Our target is a bacteriocin immunity protein from Enterococcus, the kind of protein that protects a bacterium from its own antimicrobial peptide.

The target sequence, which may be one domain of the protein, is MEDKKEKLFDLIANAYNSKSYNNVEVKEGFLQDAKKIREDKPYPEIIISVYKHLSKLKAEERININEIKYLMEFIKEDYTKLSAKELRKYDIGHGAMSMPYIF

We start from a helical minibinder of 74 residues: QAIEILKKIRSELKEMAKYVQRRQKEIRAKGDDSEEAEEEIRELNKMAFQIKDLLDEVEVALEYAEYKERKASQ

The predicted pose of the binder on its target:
């Protein structure tokens, strides 16, 4: 878990600092995600929040920007393993509002 | 024409996404903690990511195809 949080922090920082897109809302979201890691928030809460922010990007940005692709690929495996309880606990304020919108 | 085919695929993927999202909301609303519900949520999450990846690819392909059509008409 701690090793995953360190790698995730690095990936979030790269996505935040990327010059290949300019989306203030999403970059501020990534900054808050990095803050959650420093505050030692539960890993499920963090990856649900990261996914929410990735979902607000354009399709081109998720497909073509390496920093975004690497971040999304990293969290995808762990996101698909989340339990129904974890999704209910953390998704109400983050993921549920975003999921219908992303498609 | 490629644009028309891609738009049809996009529409079908969006309908699949609506089904997945509705089913996830139904399971969450029931508060069902059974192993069967957990397995269904995991499968729905996998399906959602697969549909999202395909939609992203289709959107990029549509942008390119529409760009080419505009250029060919100039």
């Amino acid at each position: 878990m701690e090793d995953k949080k360190e790698k995730l922090f690095d990936l979030i920082a790269n996505a935040y600092n990327s010059k290949s897109y300019n989306n203030v809302e999403v970059k501020e979201g990534f900054l808050q995600d990095a803050k959650k890691i420093r505050e030692d928030k539960p890993y499920p809460e963090i990856i649900i929040s990261v996914y929410k922010h990735l979902s607000k990007l354009k399709a081109e940005e998720r497909i073509n920007i390496n920093e975004i692709k690497y971040l999304m690929e990293f969290i995808k495996e762990d996101y698909t393993k989340l339990s129904a309880k974890e999704l209910r606990k953390y998704d109400i304020g983050h993921g549920a509002m975003s999921m219908p919108y992303i498609f | 024409q490629a644009i028309e085919i891609l738009k049809k695929i996009r529409s079908e993927l969006k309908e699949m996404a609506k089904y997945v999202q509705r089913r996830q909301k139904e399971i969450r609303a029931k508060g069902d903690d059974s192993e069967e519900a957990e397995e269904e949520i995991r499968e729905l999450n996998k399906m959602a990511f697969q549909i999202k990846d395909l939609l992203d690819e289709v959107e990029v392909a549509l942008e390119y195809a529409e760009y080419k059509e505009r250029k060919a008409s100039q």

The site combines helical surface with a loop near the end of the target chain. The binder's second helix runs from the target's A84, past Y79, T80 and K76, to A59, R62 and I63. Its first helix reaches the target's R88, and D91 and F103 nearby. Every structure and every effect on binding here comes from a prediction model, with nothing measured.

Our first design makes two replacements, K to R at position 14 and R to W at position 28, and the pair is computed to be favorable. Position 14, on the first helix, goes from grazing the target's F103 to having no steady contact. At position 28, arginine lay against the target's R88 and formed a salt bridge with D91. Tryptophan gives up that bridge and packs on the target's L87, R88 and A96, while the binder's A48 gains F103. A nonpolar surface may suit this patch, but we cannot divide the credit between the replacements. Both carry forward in the incumbent, our best design so far.

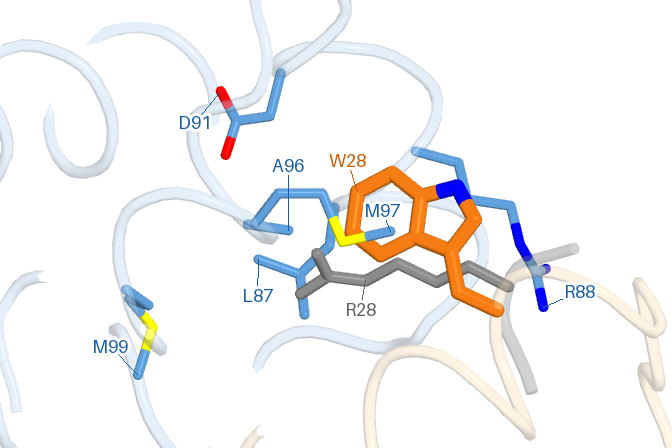
R to W at position 28 near the target's L87, R88, D91 and A96, with the old side chain gray, the new one orange and target residues blue. Dashes in these pictures mark polar contacts in a single prediction; the description keeps to bonds found in a majority of the models.

Next comes E to M at position 38, which is expected to hurt. On the second helix, the glutamate packs on the target's S83 and A84 and hydrogen bonds to the backbone of A84. Methionine only brushes S83. Other binder residues pick up some packing, but that apparently cannot make up for the hydrogen bond.

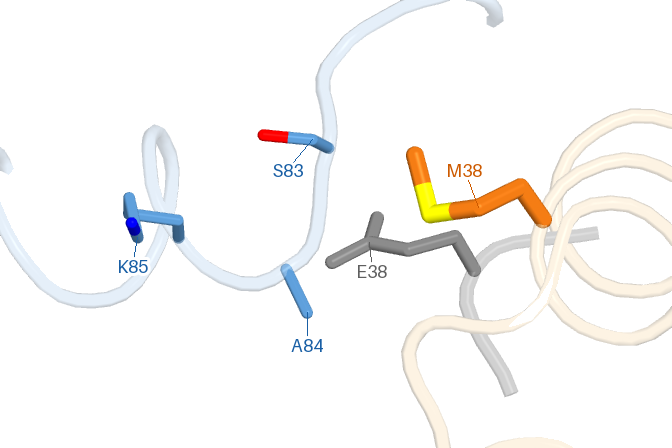
E to M at position 38, beside the target's S83, A84 and K85.

Reversing a charge, K to E at position 46, is computed to be unfavorable. The lysine hardly meets the target's T80, whereas glutamate packs against it, as the binder's N45 now does too. Meanwhile the binder's A48 loses the target's F103. That loss may matter, though the contacts offer no clear explanation.

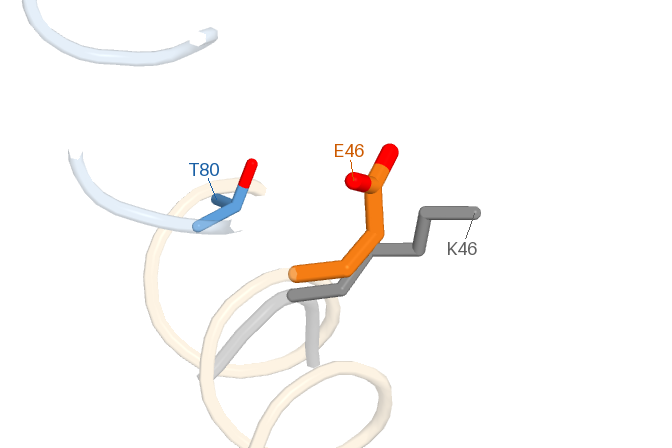
K to E at position 46, with the target's T80.

Now we combine A to V at position 48 with F to M at position 49, and together they are expected to hurt. Alanine packed on the target's F103, while valine just grazes I102. Phenylalanine spanned the target's Y51, K76, Y79 and T80, and methionine keeps all but T80. A flat ring may fill this tyrosine-lined surface better than a flexible chain, but either replacement could be responsible.

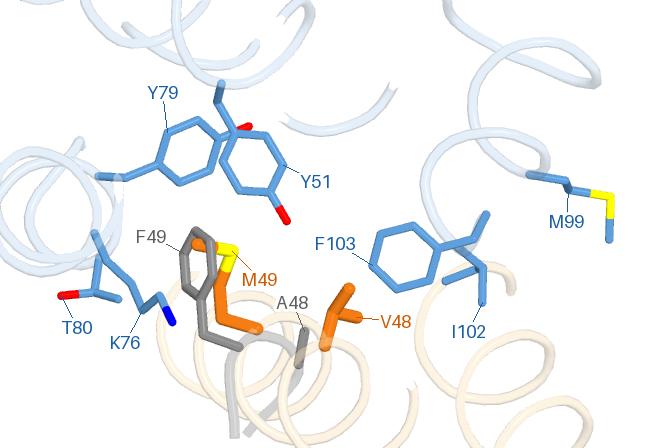
F to M at position 49 and A to V at position 48, among the target's Y51, K76, Y79, T80, I102 and F103.

For L to V at position 55, the computed effect is unfavorable. The leucine has no steady contact with the target, and valine makes only glancing contact with I102. The binder's W28 gains the target's G95, but A48 again loses F103. Valine is a poorer helix former than leucine, so the cost may arise within the binder.

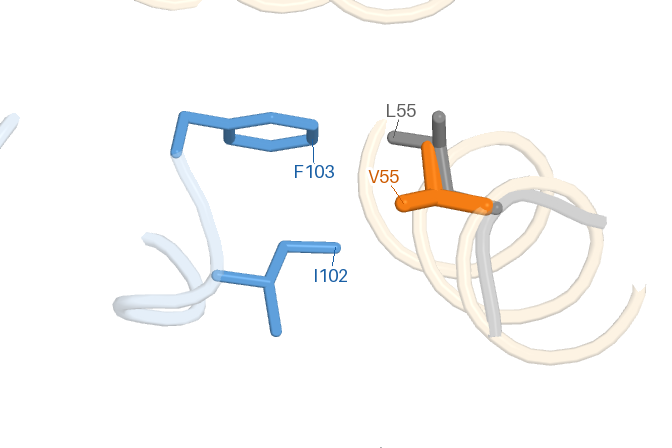
L to V at position 55, near the target's I102 and F103.

The replacement of N to L at position 45 is expected to help. Asparagine, midway along the second helix, scarcely reaches the target's L87. Leucine packs on the target's Y79, T80 and M99, linking its helix to its loop. The binder's first helix engages that loop too, with V20 on M99 and Q24 hydrogen bonded to S98, although V60 lets go of the target's I63. Leucine seems to fill a largely nonpolar gap that the amide left open. This design becomes the incumbent.

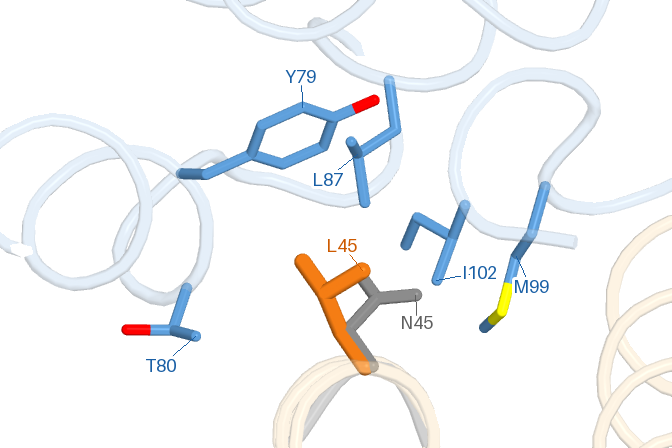
N to L at position 45, with the target's Y79, T80, L87, M99 and I102.

Pairing Q to T at position 24 with D to E at position 33 is computed to be roughly neutral. Threonine still packs on the target's S98 and M99, without glutamine's hydrogen bond to S98. In the binder's loop, aspartate formed a salt bridge with the target's R88, which glutamate only skims. Neither polar contact looks essential here, and we keep the incumbent.

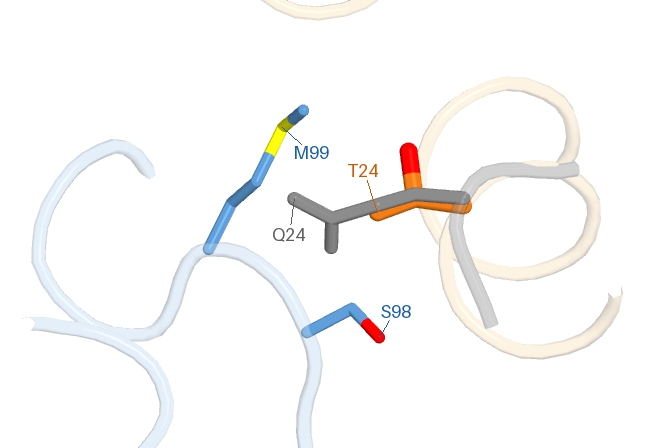
Q to T at position 24, beside the target's S98 and M99.

Then we try D to Y at position 33 with L to I at position 45, a combination computed to be unfavorable. Tyrosine trades the salt bridge with the target's R88 for packing. Isoleucine keeps the target's T80 and adds L87, but misses Y79 and M99, and the binder's R42 loses a hydrogen bond to the backbone of T80. Branching close to the backbone may fit this gap poorly, though the tyrosine could share the blame.

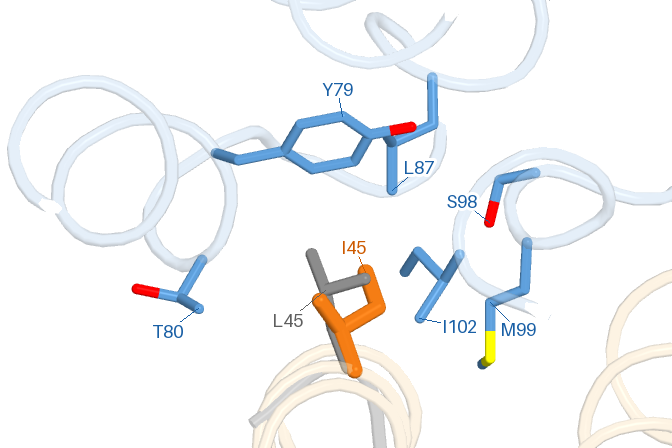
L to I at position 45, with the target's Y79, T80, L87 and M99.

On its own, L to T at position 45 is expected to hurt. Threonine holds the target's Y79 and T80 but falls short of M99. Despite new packing elsewhere, the binder's V20 and Q24 also lose their contacts with the target's M99 and S98. Among the four side chains seen at this position, only leucine reaches M99, which suggests that this connection is its advantage.

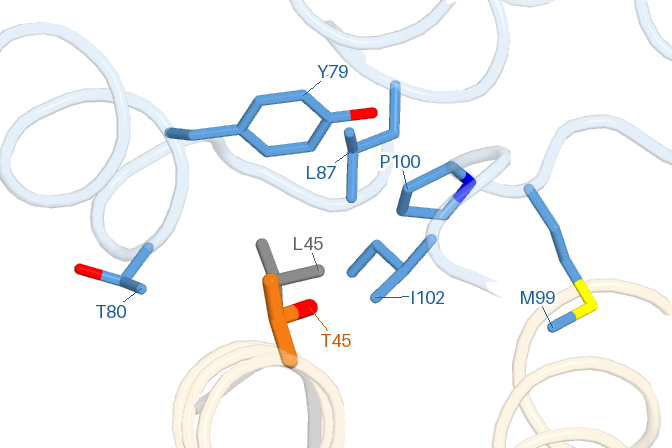
L to T at position 45, with the target's Y79, T80, M99 and I102.

Further along the second helix, D to E at position 56 is computed to be strongly unfavorable. The aspartate packs on the target's A59 and I63 and forms a salt bridge with R62. With glutamate, the binder is modelled in a different pose, where this residue merely brushes the target's N14. The charge is the same, so the extra methylene may be what spoils the fit.

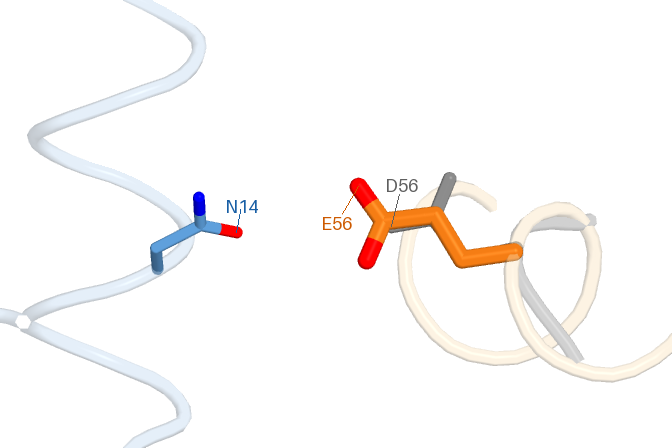
D to E at position 56 near the target's N14, with the old binder laid onto the new pose.

Combining D to A at position 32 with D to E at position 56 is expected to hurt badly. The binder's D32 sits in its loop with no steady target contact, while D56 has the bridge to the target's R62. The model now finds no reliable placement for the binder. Glutamate at 56 was already costly alone, so we learn little about the alanine.

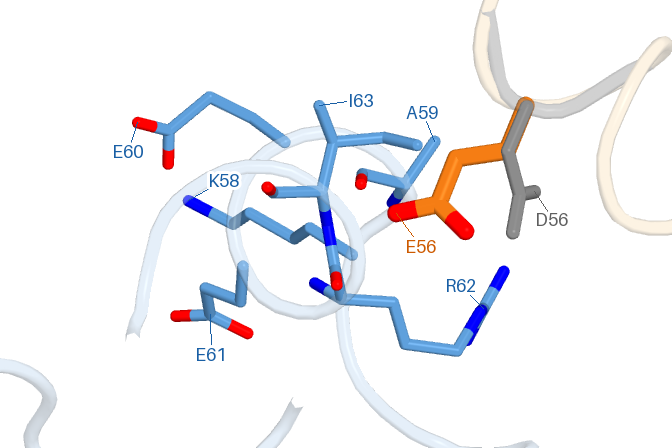
D to E at position 56, with the variant laid onto the earlier design's pose beside the target's A59, R62 and I63.

One residue along, E to I at position 57 is expected to make little difference. Glutamate rests against the target's I63, isoleucine hardly does, and the binder's Q24 loses its hydrogen bond to the target's S98. A nonpolar side chain near a nonpolar partner need not pack well against it. The incumbent stays.

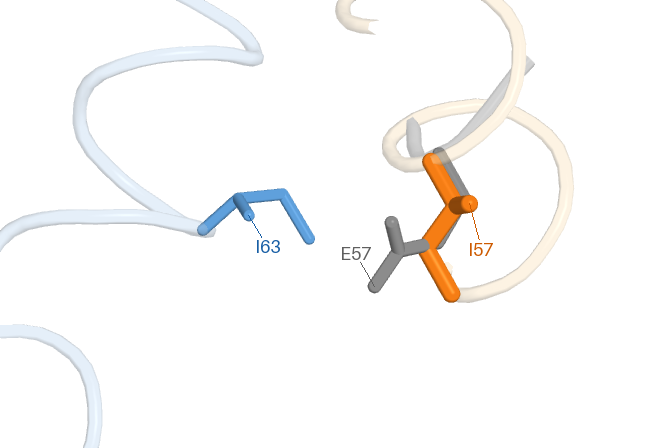
E to I at position 57, next to the target's I63.

With D to A at position 56, the computed effect is severely unfavorable. Alanine has no carboxylate to offer the target's R62 and less surface for A59 and I63, and the binder cannot be placed with confidence. Taken with glutamate, this suggests that the position needs both a negative charge and aspartate's particular reach.

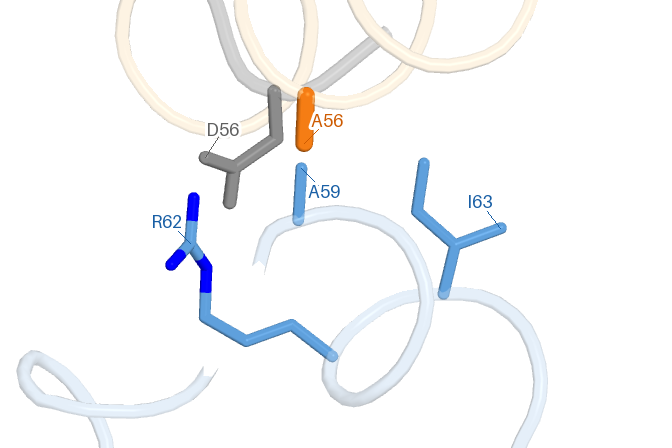
D to A at position 56, with the target's A59, R62 and I63.

We turn to V to I at position 60, which is expected to hurt. Valine packs on the target's A59 and E60, and isoleucine keeps both while adding I63. These contacts do not explain the result, but they remind us that touching more of the target is no guarantee of better predicted binding.

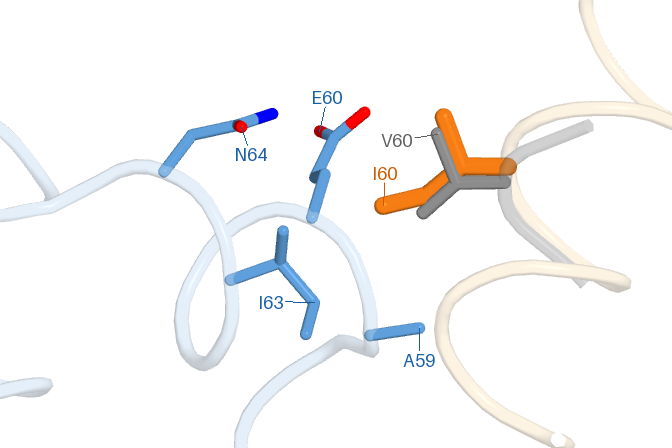
V to I at position 60, among the target's A59, E60, I63 and N64.

Changing D to R at position 53 is computed to be unfavorable. The aspartate lies near the like-charged E73 of the target, but also forms a salt bridge with its K76. Arginine makes no bridge to E73 and only grazes I63, while the binder's V20 and A48 lose the target's M99. Pairing with K76 appears to be worth more than relief from the neighboring acid.

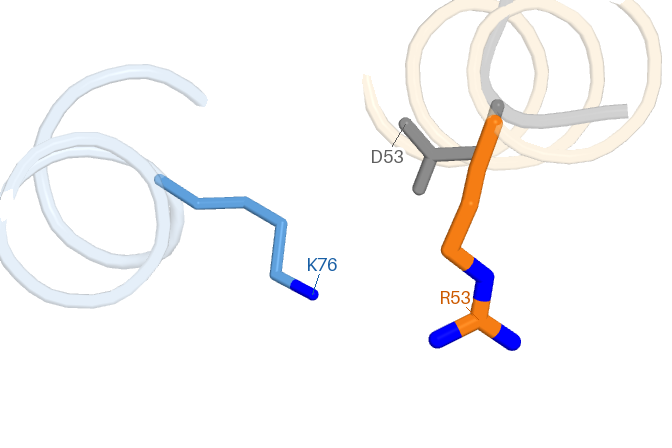
D to R at position 53, with the target's K76.

Back on the first helix, W to P at position 28 is expected to hurt. Tryptophan covers the target's L87 and R88, and proline leaves both for M99. The binder also loses V20's packing on M99 and the hydrogen bonds from Q24 to the target's S98 and from R42 to its T80. Proline is short and lacks a backbone NH, so it may both uncover the patch and distort the helix.

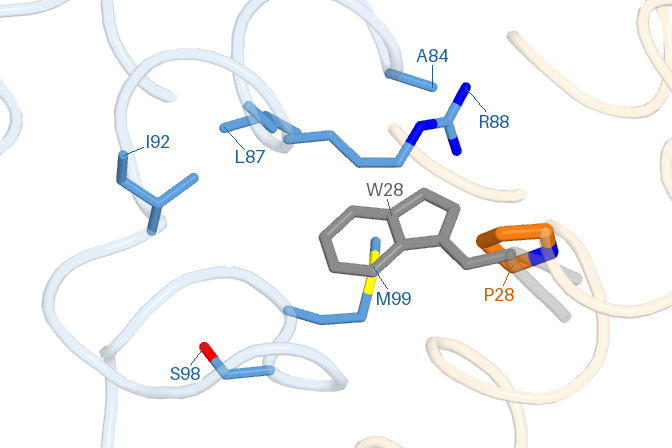
W to P at position 28, with the target's L87, R88, S98 and M99.

Together, L to V at position 44 and F to Y at position 49 are computed to be highly unfavorable. The leucine only skims the target's M99, but the phenylalanine sits among its Y51, K76, Y79, T80 and I102. The variant has no dependable pose to inspect. Burying a hydroxyl in that crowded spot could be costly, or valine could disturb the binder's own packing, and this design cannot tell us which.

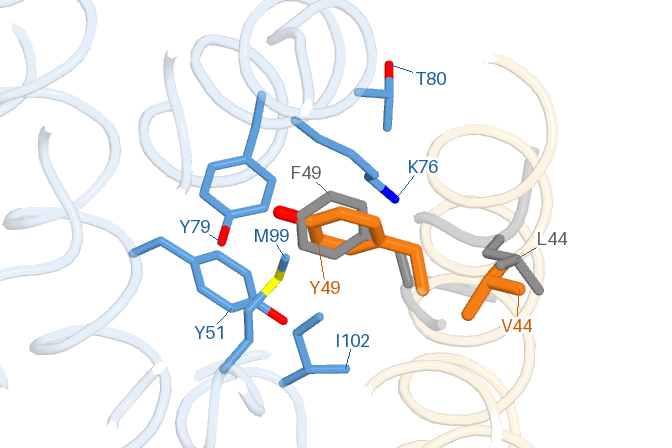
F to Y at position 49 and L to V at position 44, with the target's Y51, K76, Y79, T80, M99 and I102.

Another design joins Q to F at position 21 with L to Y at position 44, and is expected to hurt a great deal. Glutamine hydrogen bonds to the backbone of the target's S98 and packs on F103. Phenylalanine lies against M97, S98 and P100 instead, and the binder's Q24 loses S98 entirely. Tyrosine at 44 gives up leucine's faint contact with the target's M99. The loop may need a polar partner, although both designs that alter position 44 fare badly, so that replacement is also suspect.

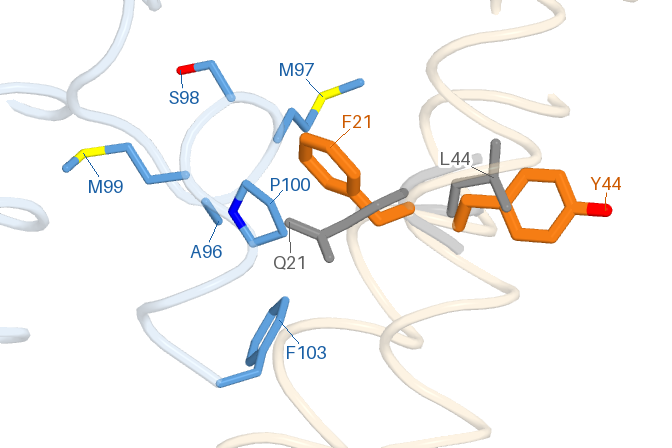
Q to F at position 21 and L to Y at position 44, by the target's M97, S98, M99, P100 and F103.

Now consider W to L at position 28, which is computed to be favorable. Leucine keeps tryptophan's packing on the target's L87 and R88, adds A84, and hydrogen bonds to R88 through its own backbone. The binder's I41 gains the target's A84 and V60 regains I63, while R42 loses its hydrogen bond to T80. A medium-sized nonpolar side chain probably lets the helix settle closer while still covering the patch. We adopt this replacement.

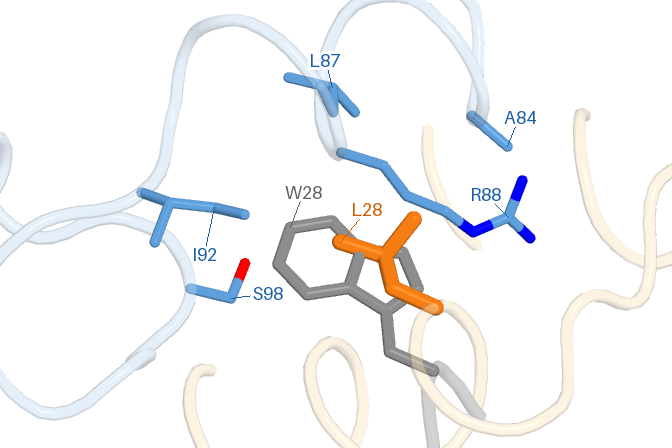
W to L at position 28, with the target's A84, L87, R88, I92 and S98.

That makes it the best design overall, with a confidently modelled interface and predicted binding far better than at the start. It carries K to R at position 14, R to L at position 28 and N to L at position 45.

Its sequence is QAIEILKKIRSELREMAKYVQRRQKEILAKGDDSEEAEEEIRELLKMAFQIKDLLDEVEVALEYAEYKERKASQ

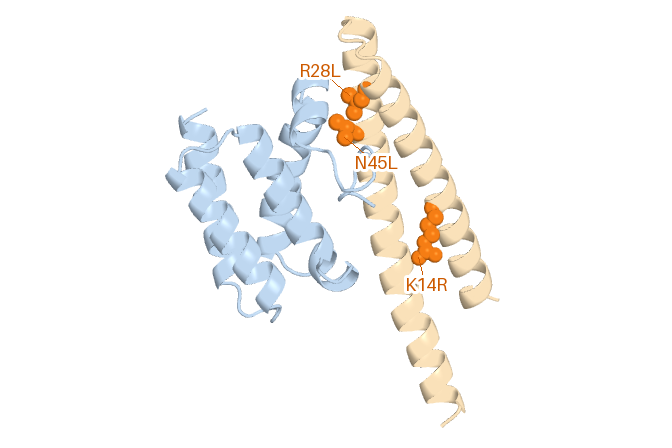
The whole final complex, with the target pale blue, the binder pale orange and side chains that differ from the start shown as orange spheres.

So what does this target want? The predictions favor leucine at binder position 28, against the target's A84, L87 and R88, and leucine at 45, joining its Y79 and T80 to M99. They favor three acids on the binder: D56 for the target's R62, D53 for K76, and E38 for the backbone of A84. Of these, D56 looks the most exacting. They also support keeping the binder's F49 among the target's tyrosines, a small A48 by F103, and Q21 at the backbone of S98, though those positions and L44 were only changed in pairs. Binder positions 24, 33 and 57 appear more forgiving.

The predictions argue against lengthening or neutralizing the side chain at binder position 56, reversing the charge at 46 or 53, and putting proline at 28, threonine at 45, valine at 55 or isoleucine at 60. They favor nonpolar side chains sized to fit their patch, with the acids beside them left in place.